# Substitutions in a minibinder against Ramlibacter holo-[acyl-carrier-protein] synthase

The surface that the binder covered on Ramlibacter holo-[acyl-carrier-protein] synthase had two neighbouring parts: a helical patch of aromatic and charged side chains, and a short loop carrying a pair of aspartates. Nothing was tested at the bench, so the structures and all effects on binding are a model's predictions.

Target sequence: MWATLPAVVGLGIDLVHIPRIEESLRAFGDAFATRLFTEREQADARAVPGREAEGFALRFAVKEATIKALSLSDDGVNWREMEVVAGTGGACRLVLHGVARDKARELGVARALVCWSHEGAYAMATVAAVSDTVGSGR

Starting binder, 69 residues: MESVKELLKKARSADEEEKAELVREIARLIEEDPEAAKELSKKEANIIFNYAIRFGDEIVFEAFLKLLN

Computed backbone of the complex, before any changes:
């Protein structure tokens, strides 16, 4: 009775202490932001004045979770290649480029599912790498 | 004295605690001799930077942000 089911081939979670990100932004400003985040990500993270560190921390958490979900620790991924795109209603999605995209293709990943949240001093993200279904033709 | 490349090779097979120690040593070597960083390929530099983000302390991260950009 099954419909076609996707398979999770990778899963990652990360928890980010927002003051860590605040300190990096204070100490390094645009050097920190530009090294890790695309221009779109920077614009989105700064969209709510006074909450920029939270915006960056959420995206930082997504990138860390992506590294874990796709096993990218040793692949030399550029963090801008794991681009977080803001959506409506507080949702986001992940766009992969370069090395991150190539690794996802090797793993058979059809899409990445992203969820994020923050509470108090912490931002958290979860990334599920999902394949096409296996063996259930209908 | 081990080179930056040799330490990176060790770090790739090390556990998280040892990675943190090795990344600290790499940062110190590059701080003392910035020319040592020029031996690194772009991929190697990215790997080290990613280790600094994930496994290093804040001082190590700050050093690598300055040195590899």
């Amino acid at each position: 009775m099954w419909a076609t089911l996707p398979a999770v081939v990778g899963l990652g979670i990360d928890l980010v202490h927002i003051p860590r990100i605040e300190e990096s932004l204070r100490a390094f400003g645009d050097a920190f932001a530009t090294r890790l985040f695309t221009e779109r990500e920077q614009a989105d993270a700064r969209a709510v004045p006074g909450r920029e560190a939270e915006g960056f921390a959420l995206r930082f958490a997504v990138k860390e979770a992506t590294i874990k979900a796709l096993s990218l620790s040793d692949d030399g991924v550029n963090w801008r290649e794991m681009e977080v795109v803001a959506g409506t209603g507080g949702a986001c999605r992940l766009v992969l480029h370069g090395v991150a995209r190539d690794k996802a293709r090797e793993l058979g990943v059809a899409r990445a599912l992203v969820c994020w949240s923050h509470e108090g001093a912490y931002a958290m993200a979860t990334v599920a790498a999902v394949s096409d279904t296996v063996g259930s033709g209908r | 004295m081990e080179s930056v490349k040799e330490l990176l090779k060790k770090a790739r097979s090390a556990d998280e605690e040892e990675k943190a120690e090795l990344v600290r040593e790499i940062a110190r070597l590059i701080e003392e001799d910035p020319e040592a960083a020029k031996e690194l390929s772009k991929k190697e530099a990215n790997i080290i930077f990613n280790y600094a983000i994930r496994f290093g302390d804040e001082i190590v991260f700050e050093a690598f942000l300055k040195l590899l950009n």

Each step modified the parent, meaning the best design up to that point. All substitutions were in the binder, and the target's residues are identified as such.

## Step 1: N50D, R54N, E62L, N69R

Binding after N50D, R54N, E62L and N69R was predicted to be weaker. In the parent, N50 hydrogen-bonded to the target's W79 and V77 backbone, and R54 formed a salt bridge with target E64. The variant had no reliable pose, so its contacts were unknown. Aspartate lacks asparagine's side-chain hydrogen-bond donor, which may have contributed.

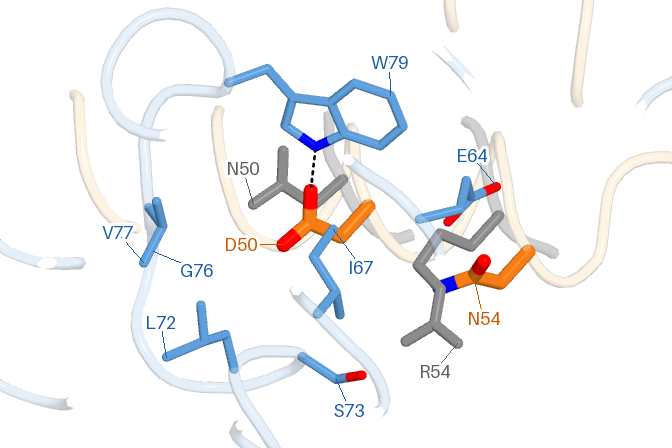
R54N and N50D near target E64, S73, V77 and W79, with old side chains in gray, new ones in orange and target residues in blue. Each close-up shows one of several predicted models, with close polar atoms joined by dashes; a bond that most other predictions lack is treated as absent in the text.

## Step 2: N50L, Y51F, E58K, L65N

The binder bearing N50L, Y51F, E58K and L65N was expected to stick less well than the parent. No trustworthy placement emerged. The changes removed N50's amide and the Y51 hydroxyl that bonded to target D74, and made L65 polar where it had rested against target F28, F32 and R35. Any of these could have hurt.

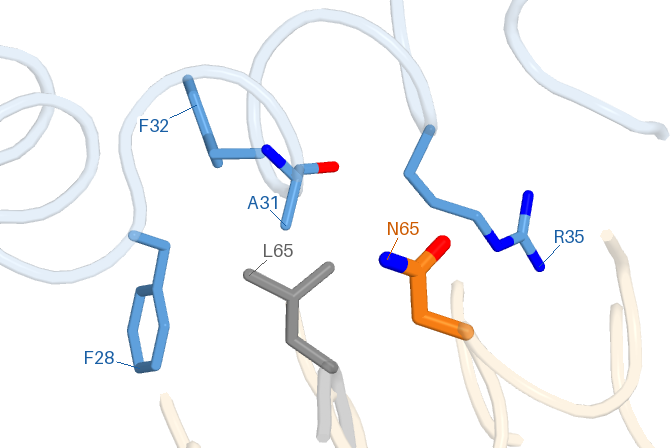
L65N beside target F28, A31, F32 and R35, with the variant overlaid on the parent's pose.

## Step 3: N50D, E58I, L65V, K66D

N50D, E58I, L65V and K66D made for a less potent binder in the prediction. The pose was again uncertain. E58 and K66 had only grazed the target, so the altered amide at 50 and the shorter side chain at 65 were the likelier causes.

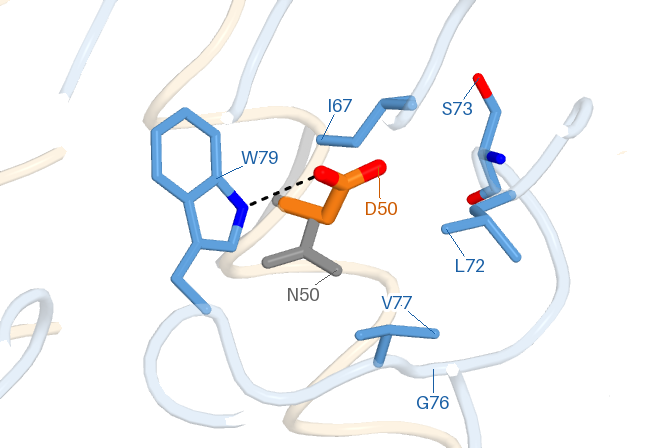
N50D near target S73, G76, V77 and W79.

## Step 4: K19F, F49L, N50S, E62D

Predicted binding after K19F, F49L, N50S and E62D was far weaker, and no dependable pose was found. F49 had lain against target R35 and L36. Leucine offers less surface, and serine may have been too short to reproduce N50's hydrogen bonds, though neither was tested alone here.

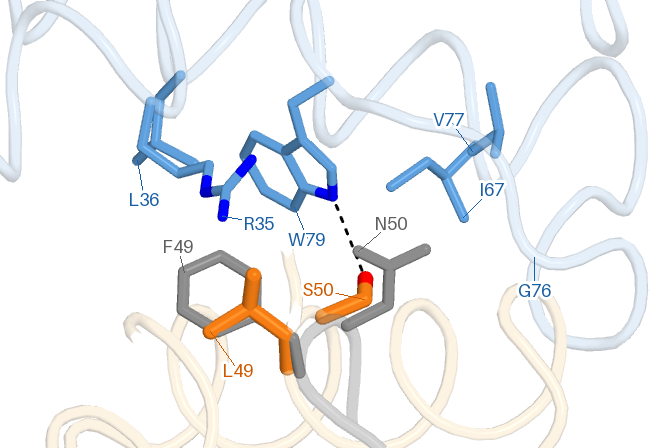
N50S and F49L near target R35, L36, V77 and W79.

## Step 5: R12K, F49V, E62H, N69Q

The binder bearing R12K, F49V, E62H and N69Q was modelled as sticking worse than the parent. K12 lost arginine's hydrogen bond to the backbone of target D74, and neither V49 nor Q69 kept a stable contact. H62 still touched target F28. A new salt bridge from K19 to target D74 apparently could not offset the losses.

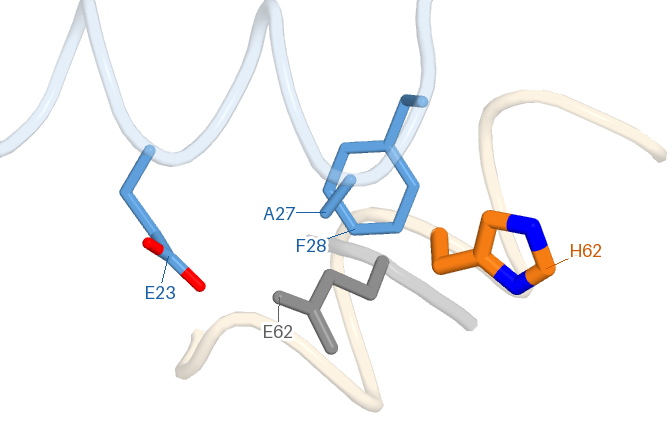
E62H beside target E23, A27 and F28.

## Step 6: N46Q

N46Q alone was predicted to make the binder more potent, and this variant became the parent. N46, in helix 4, had hydrogen-bonded to target R35 and the G76 backbone. Glutamine gave up those bonds but lay along both G76 and V77, while binder I53 gained contact with target L36. The extra methylene may have fitted the loop better, even at the price of hydrogen bonds.

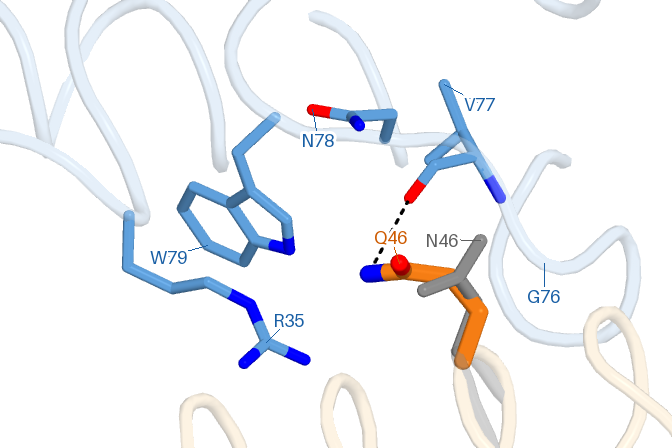
N46Q among target R35, G76, V77, N78 and W79.

## Step 7: K19R, F49M, I53V, F61Y

Binding after K19R, F49M, I53V and F61Y was computed to be far weaker. The pose was unresolved, leaving the cause open. In the parent, I53 met target L36, F60 and W79, and F61 met target F28 and F32. Shortening one, adding a hydroxyl to the other and removing F49's ring may together have spoiled a close hydrophobic fit.

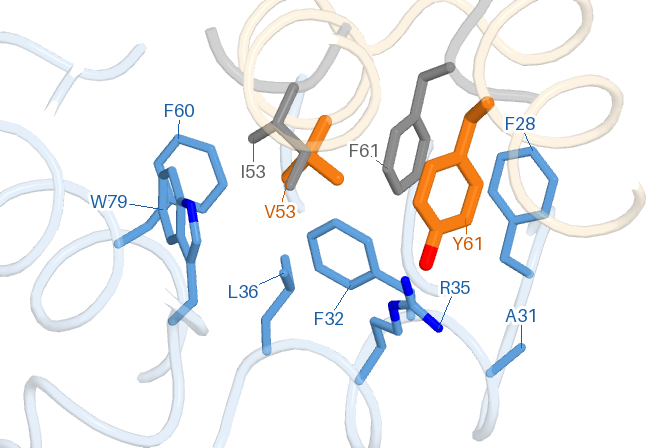
I53V and F61Y near target F28, F32, L36, F60 and W79.

## Step 8: F49L

The binder bearing only F49L was predicted to hold the target less well than the parent. Leucine kept contact with target R35 but lost L36, and binder R54 lost its salt bridge to target E64. Although binder F61 picked up L36, the result suggested that position 49 benefited from the broad aromatic ring.

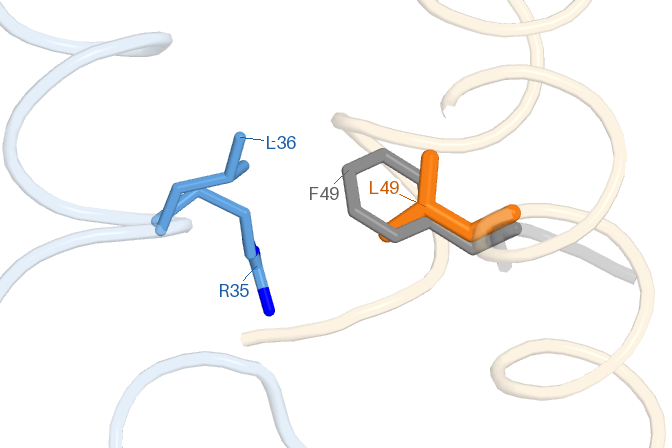
F49L beside target R35 and L36.

## Step 9: A20I

A20I lowered the binder's predicted potency. Neither side chain at this helix 2 position made lasting contact with the target, though binder R54 lost contact with target W79. Extra bulk might have disturbed the binder's own packing, but the contacts gave no clear explanation.

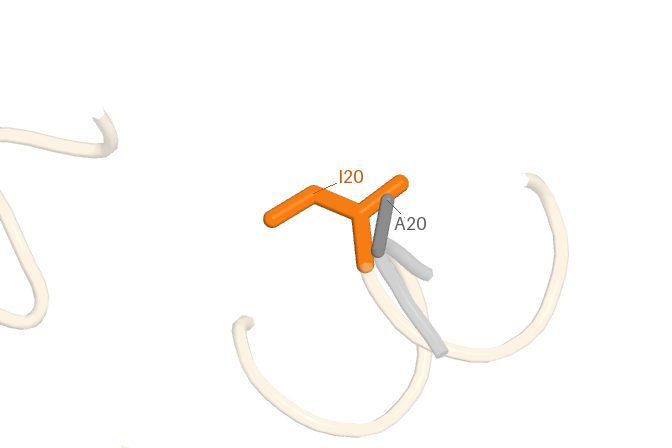
A20I, with no target residue close enough to draw.

## Step 10: E58Q, I59E, E62G, L68Q

Binding after E58Q, I59E, E62G and L68Q was predicted to be stronger, and all four helix 5 substitutions were carried forward. E58 had sat near target E23, acid against acid. Neutral Q58 instead hydrogen-bonded to that residue's backbone and touched target F28. G62 only brushed F28, Q68 settled against target R35, and E59 stayed off the interface. Relief of charge repulsion was plausible, but no substitution was isolated.

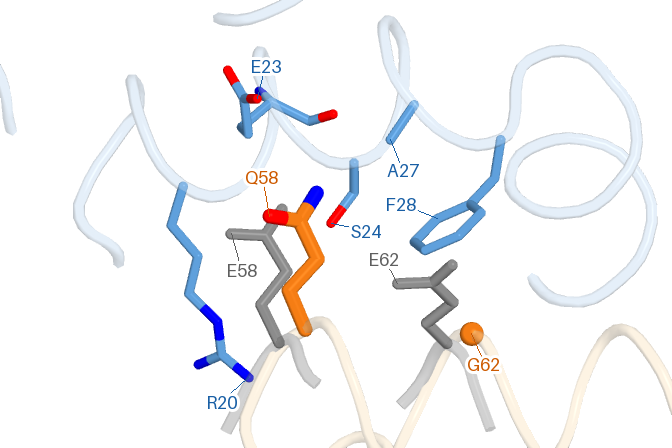
E58Q and E62G near target R20, E23, S24 and F28.

## Step 11: F49L, Q58L, F61W

The binder bearing F49L, Q58L and F61W was expected to stick worse than its new parent. L58 kept contact with target F28 but could not hydrogen-bond to the E23 backbone. L49 and W61 kept their predecessors' partners, while R54 lost its bridge to target E64. Since F49L had been unfavorable alone, the other two could not be judged separately.

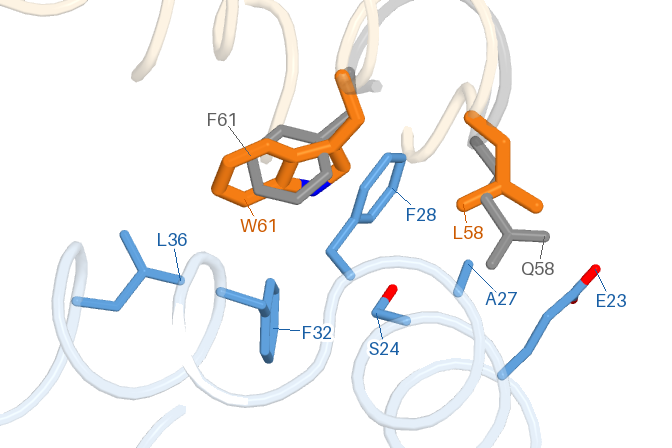
F61W and Q58L near target E23, S24, F28 and F32.

## Step 12: L67V

L67V left the binder less potent than the parent, according to the model. Neither residue engaged the target directly. Elsewhere, R54 drew away from target E64 and I67, while R12 bonded to the backbone of target D74. Valine suits helices less well than leucine, so an indirect effect through helix 5 was possible.

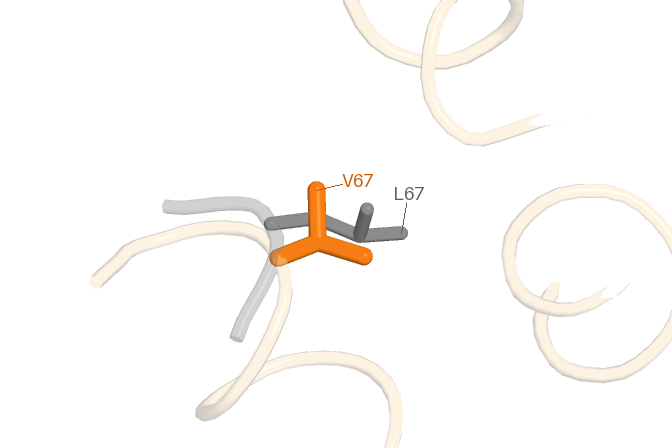
L67V, with no target residue within drawing range.

## Step 13: G62I

Binding after G62I was predicted to be weaker. Isoleucine made fuller contact with target F28, but binder Q58 lost its contact with that ring, and K43 lost touch with target D75. The branched side chain may have crowded its neighbour on the helix, so added hydrophobic contact brought no net benefit.

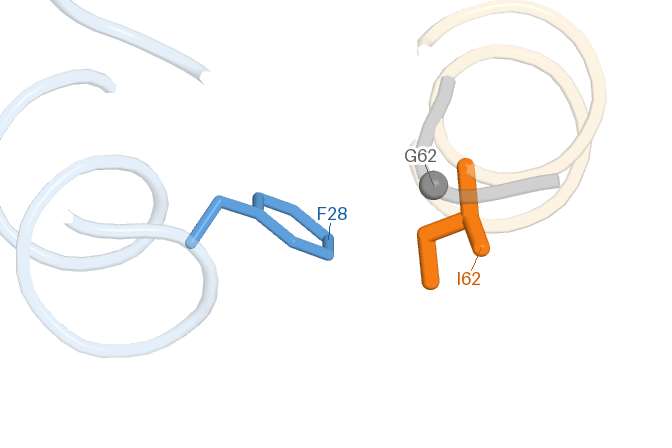
G62I against target F28.

## Step 14: V23A, A27F, E35Q

The binder bearing V23A, A27F and E35Q was predicted to stick better than the parent and replaced it. None of these positions, in helices 2 and 3, touched the target steadily. However, R12 gained a hydrogen bond to the backbone of target D74, and K19 a salt bridge to its side chain, while R54's bridge to target E64 disappeared. Internal repacking may have been responsible, but the same D74 contacts had appeared in step 13, so they were not a full explanation.

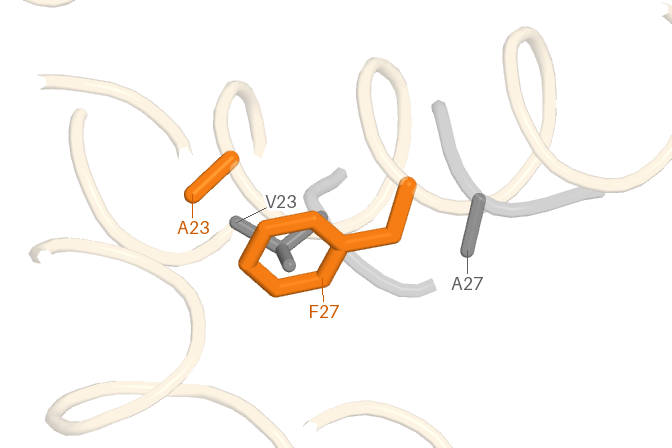
V23A and A27F, with no target residue near enough to show.

## Step 15: R12F, Q58N, L65F, N69L

R12F, Q58N, L65F and N69L rendered the binder far less potent in the prediction. F12 touched target D74 but could not supply arginine's hydrogen bond. The shorter N58 bonded to target E23 but lost S24 and F28. F65 reached the same target residues as leucine, and L69 gained a backbone hydrogen bond to target R35. The losses at 12 and 58 were the most visible suspects.

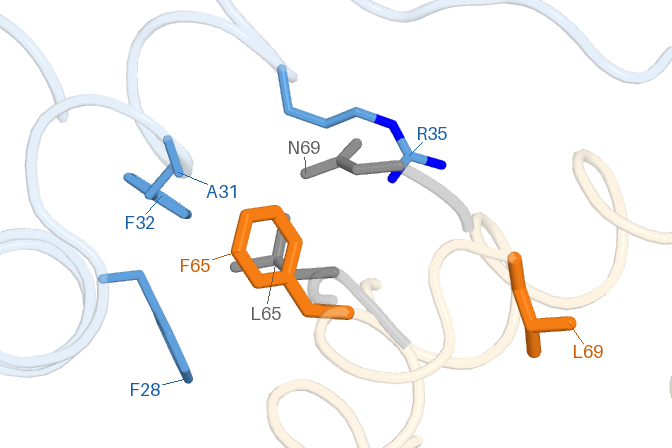
L65F and N69L near target F28, A31, F32 and R35.

## Step 16: M1G, K10R, F55M

Binding after M1G, K10R and F55M was computed to be far weaker, although none of these positions held a contact with the target. R12 lost its bond to the backbone of target D74 and L65 lost target F32, while R54 regained its bridge to target E64. F55M might have unsettled helix 4, but the contacts did not account for so large a drop.

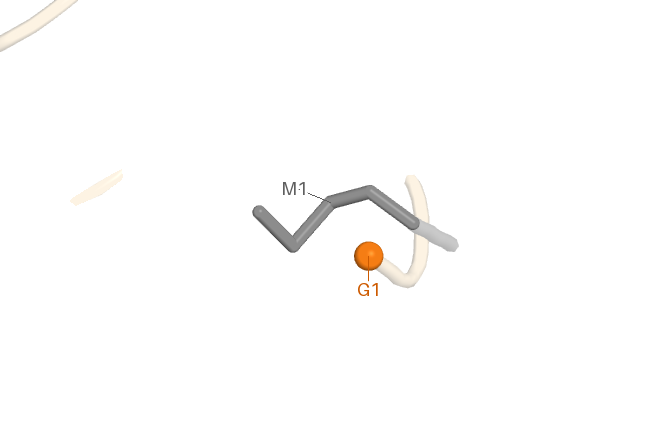
M1G, with no target residue close enough to appear.

## The final design and what this target wants

The best design came from step 14 and carried V23A, A27F, E35Q, N46Q, E58Q, I59E, E62G and L68Q. Its predicted binding was far better than the starting binder's, with a confidently modelled interface.

Final sequence: MESVKELLKKARSADEEEKAELAREIFRLIEEDPQAAKELSKKEAQIIFNYAIRFGDQEVFGAFLKLQN

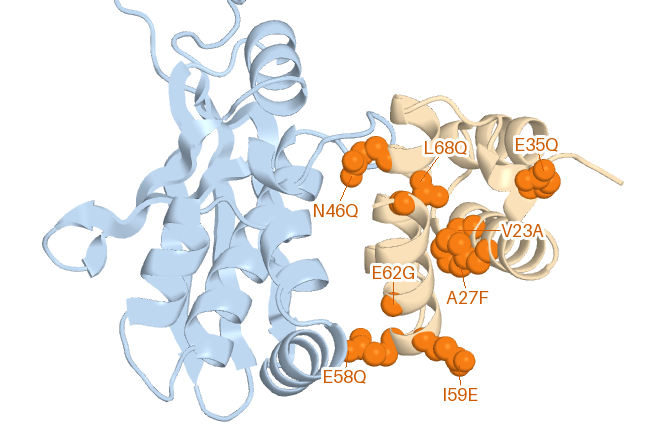
The whole final complex, with the target in pale blue, the binder in pale orange and the side chains changed from the start as orange spheres.

On the target's helical patch, the predictions favored hydrophobic binder side chains: F49 against R35 and L36, I53 against F60 and W79, and F61 and L65 over F28 and F32. Of these, only F49 was tested alone. At the patch's edge, they favored neutral glutamine at 58, long enough to reach target E23, S24 and F28, and glycine over isoleucine at 62.

Along the target's loop, they favored glutamine at 46, lying over G76 to N78, with I47 alongside. Binder R12, K19 and Y51 offered positive charge or hydrogen-bond donors to target D74. N50 bonded to target V77 and W79, and every variant replacing it lost its reliable pose, though always with other substitutions present. R54 bonded to target S73, and its bridge to E64 appeared dispensable.

The predictions argued against shrinking F49, adding branched bulk at 62 and, less directly, removing N50's amide or placing an acid beside target E23. They also cautioned against treating positions outside the interface as free to change, since A20I and L67V each weakened predicted binding alone.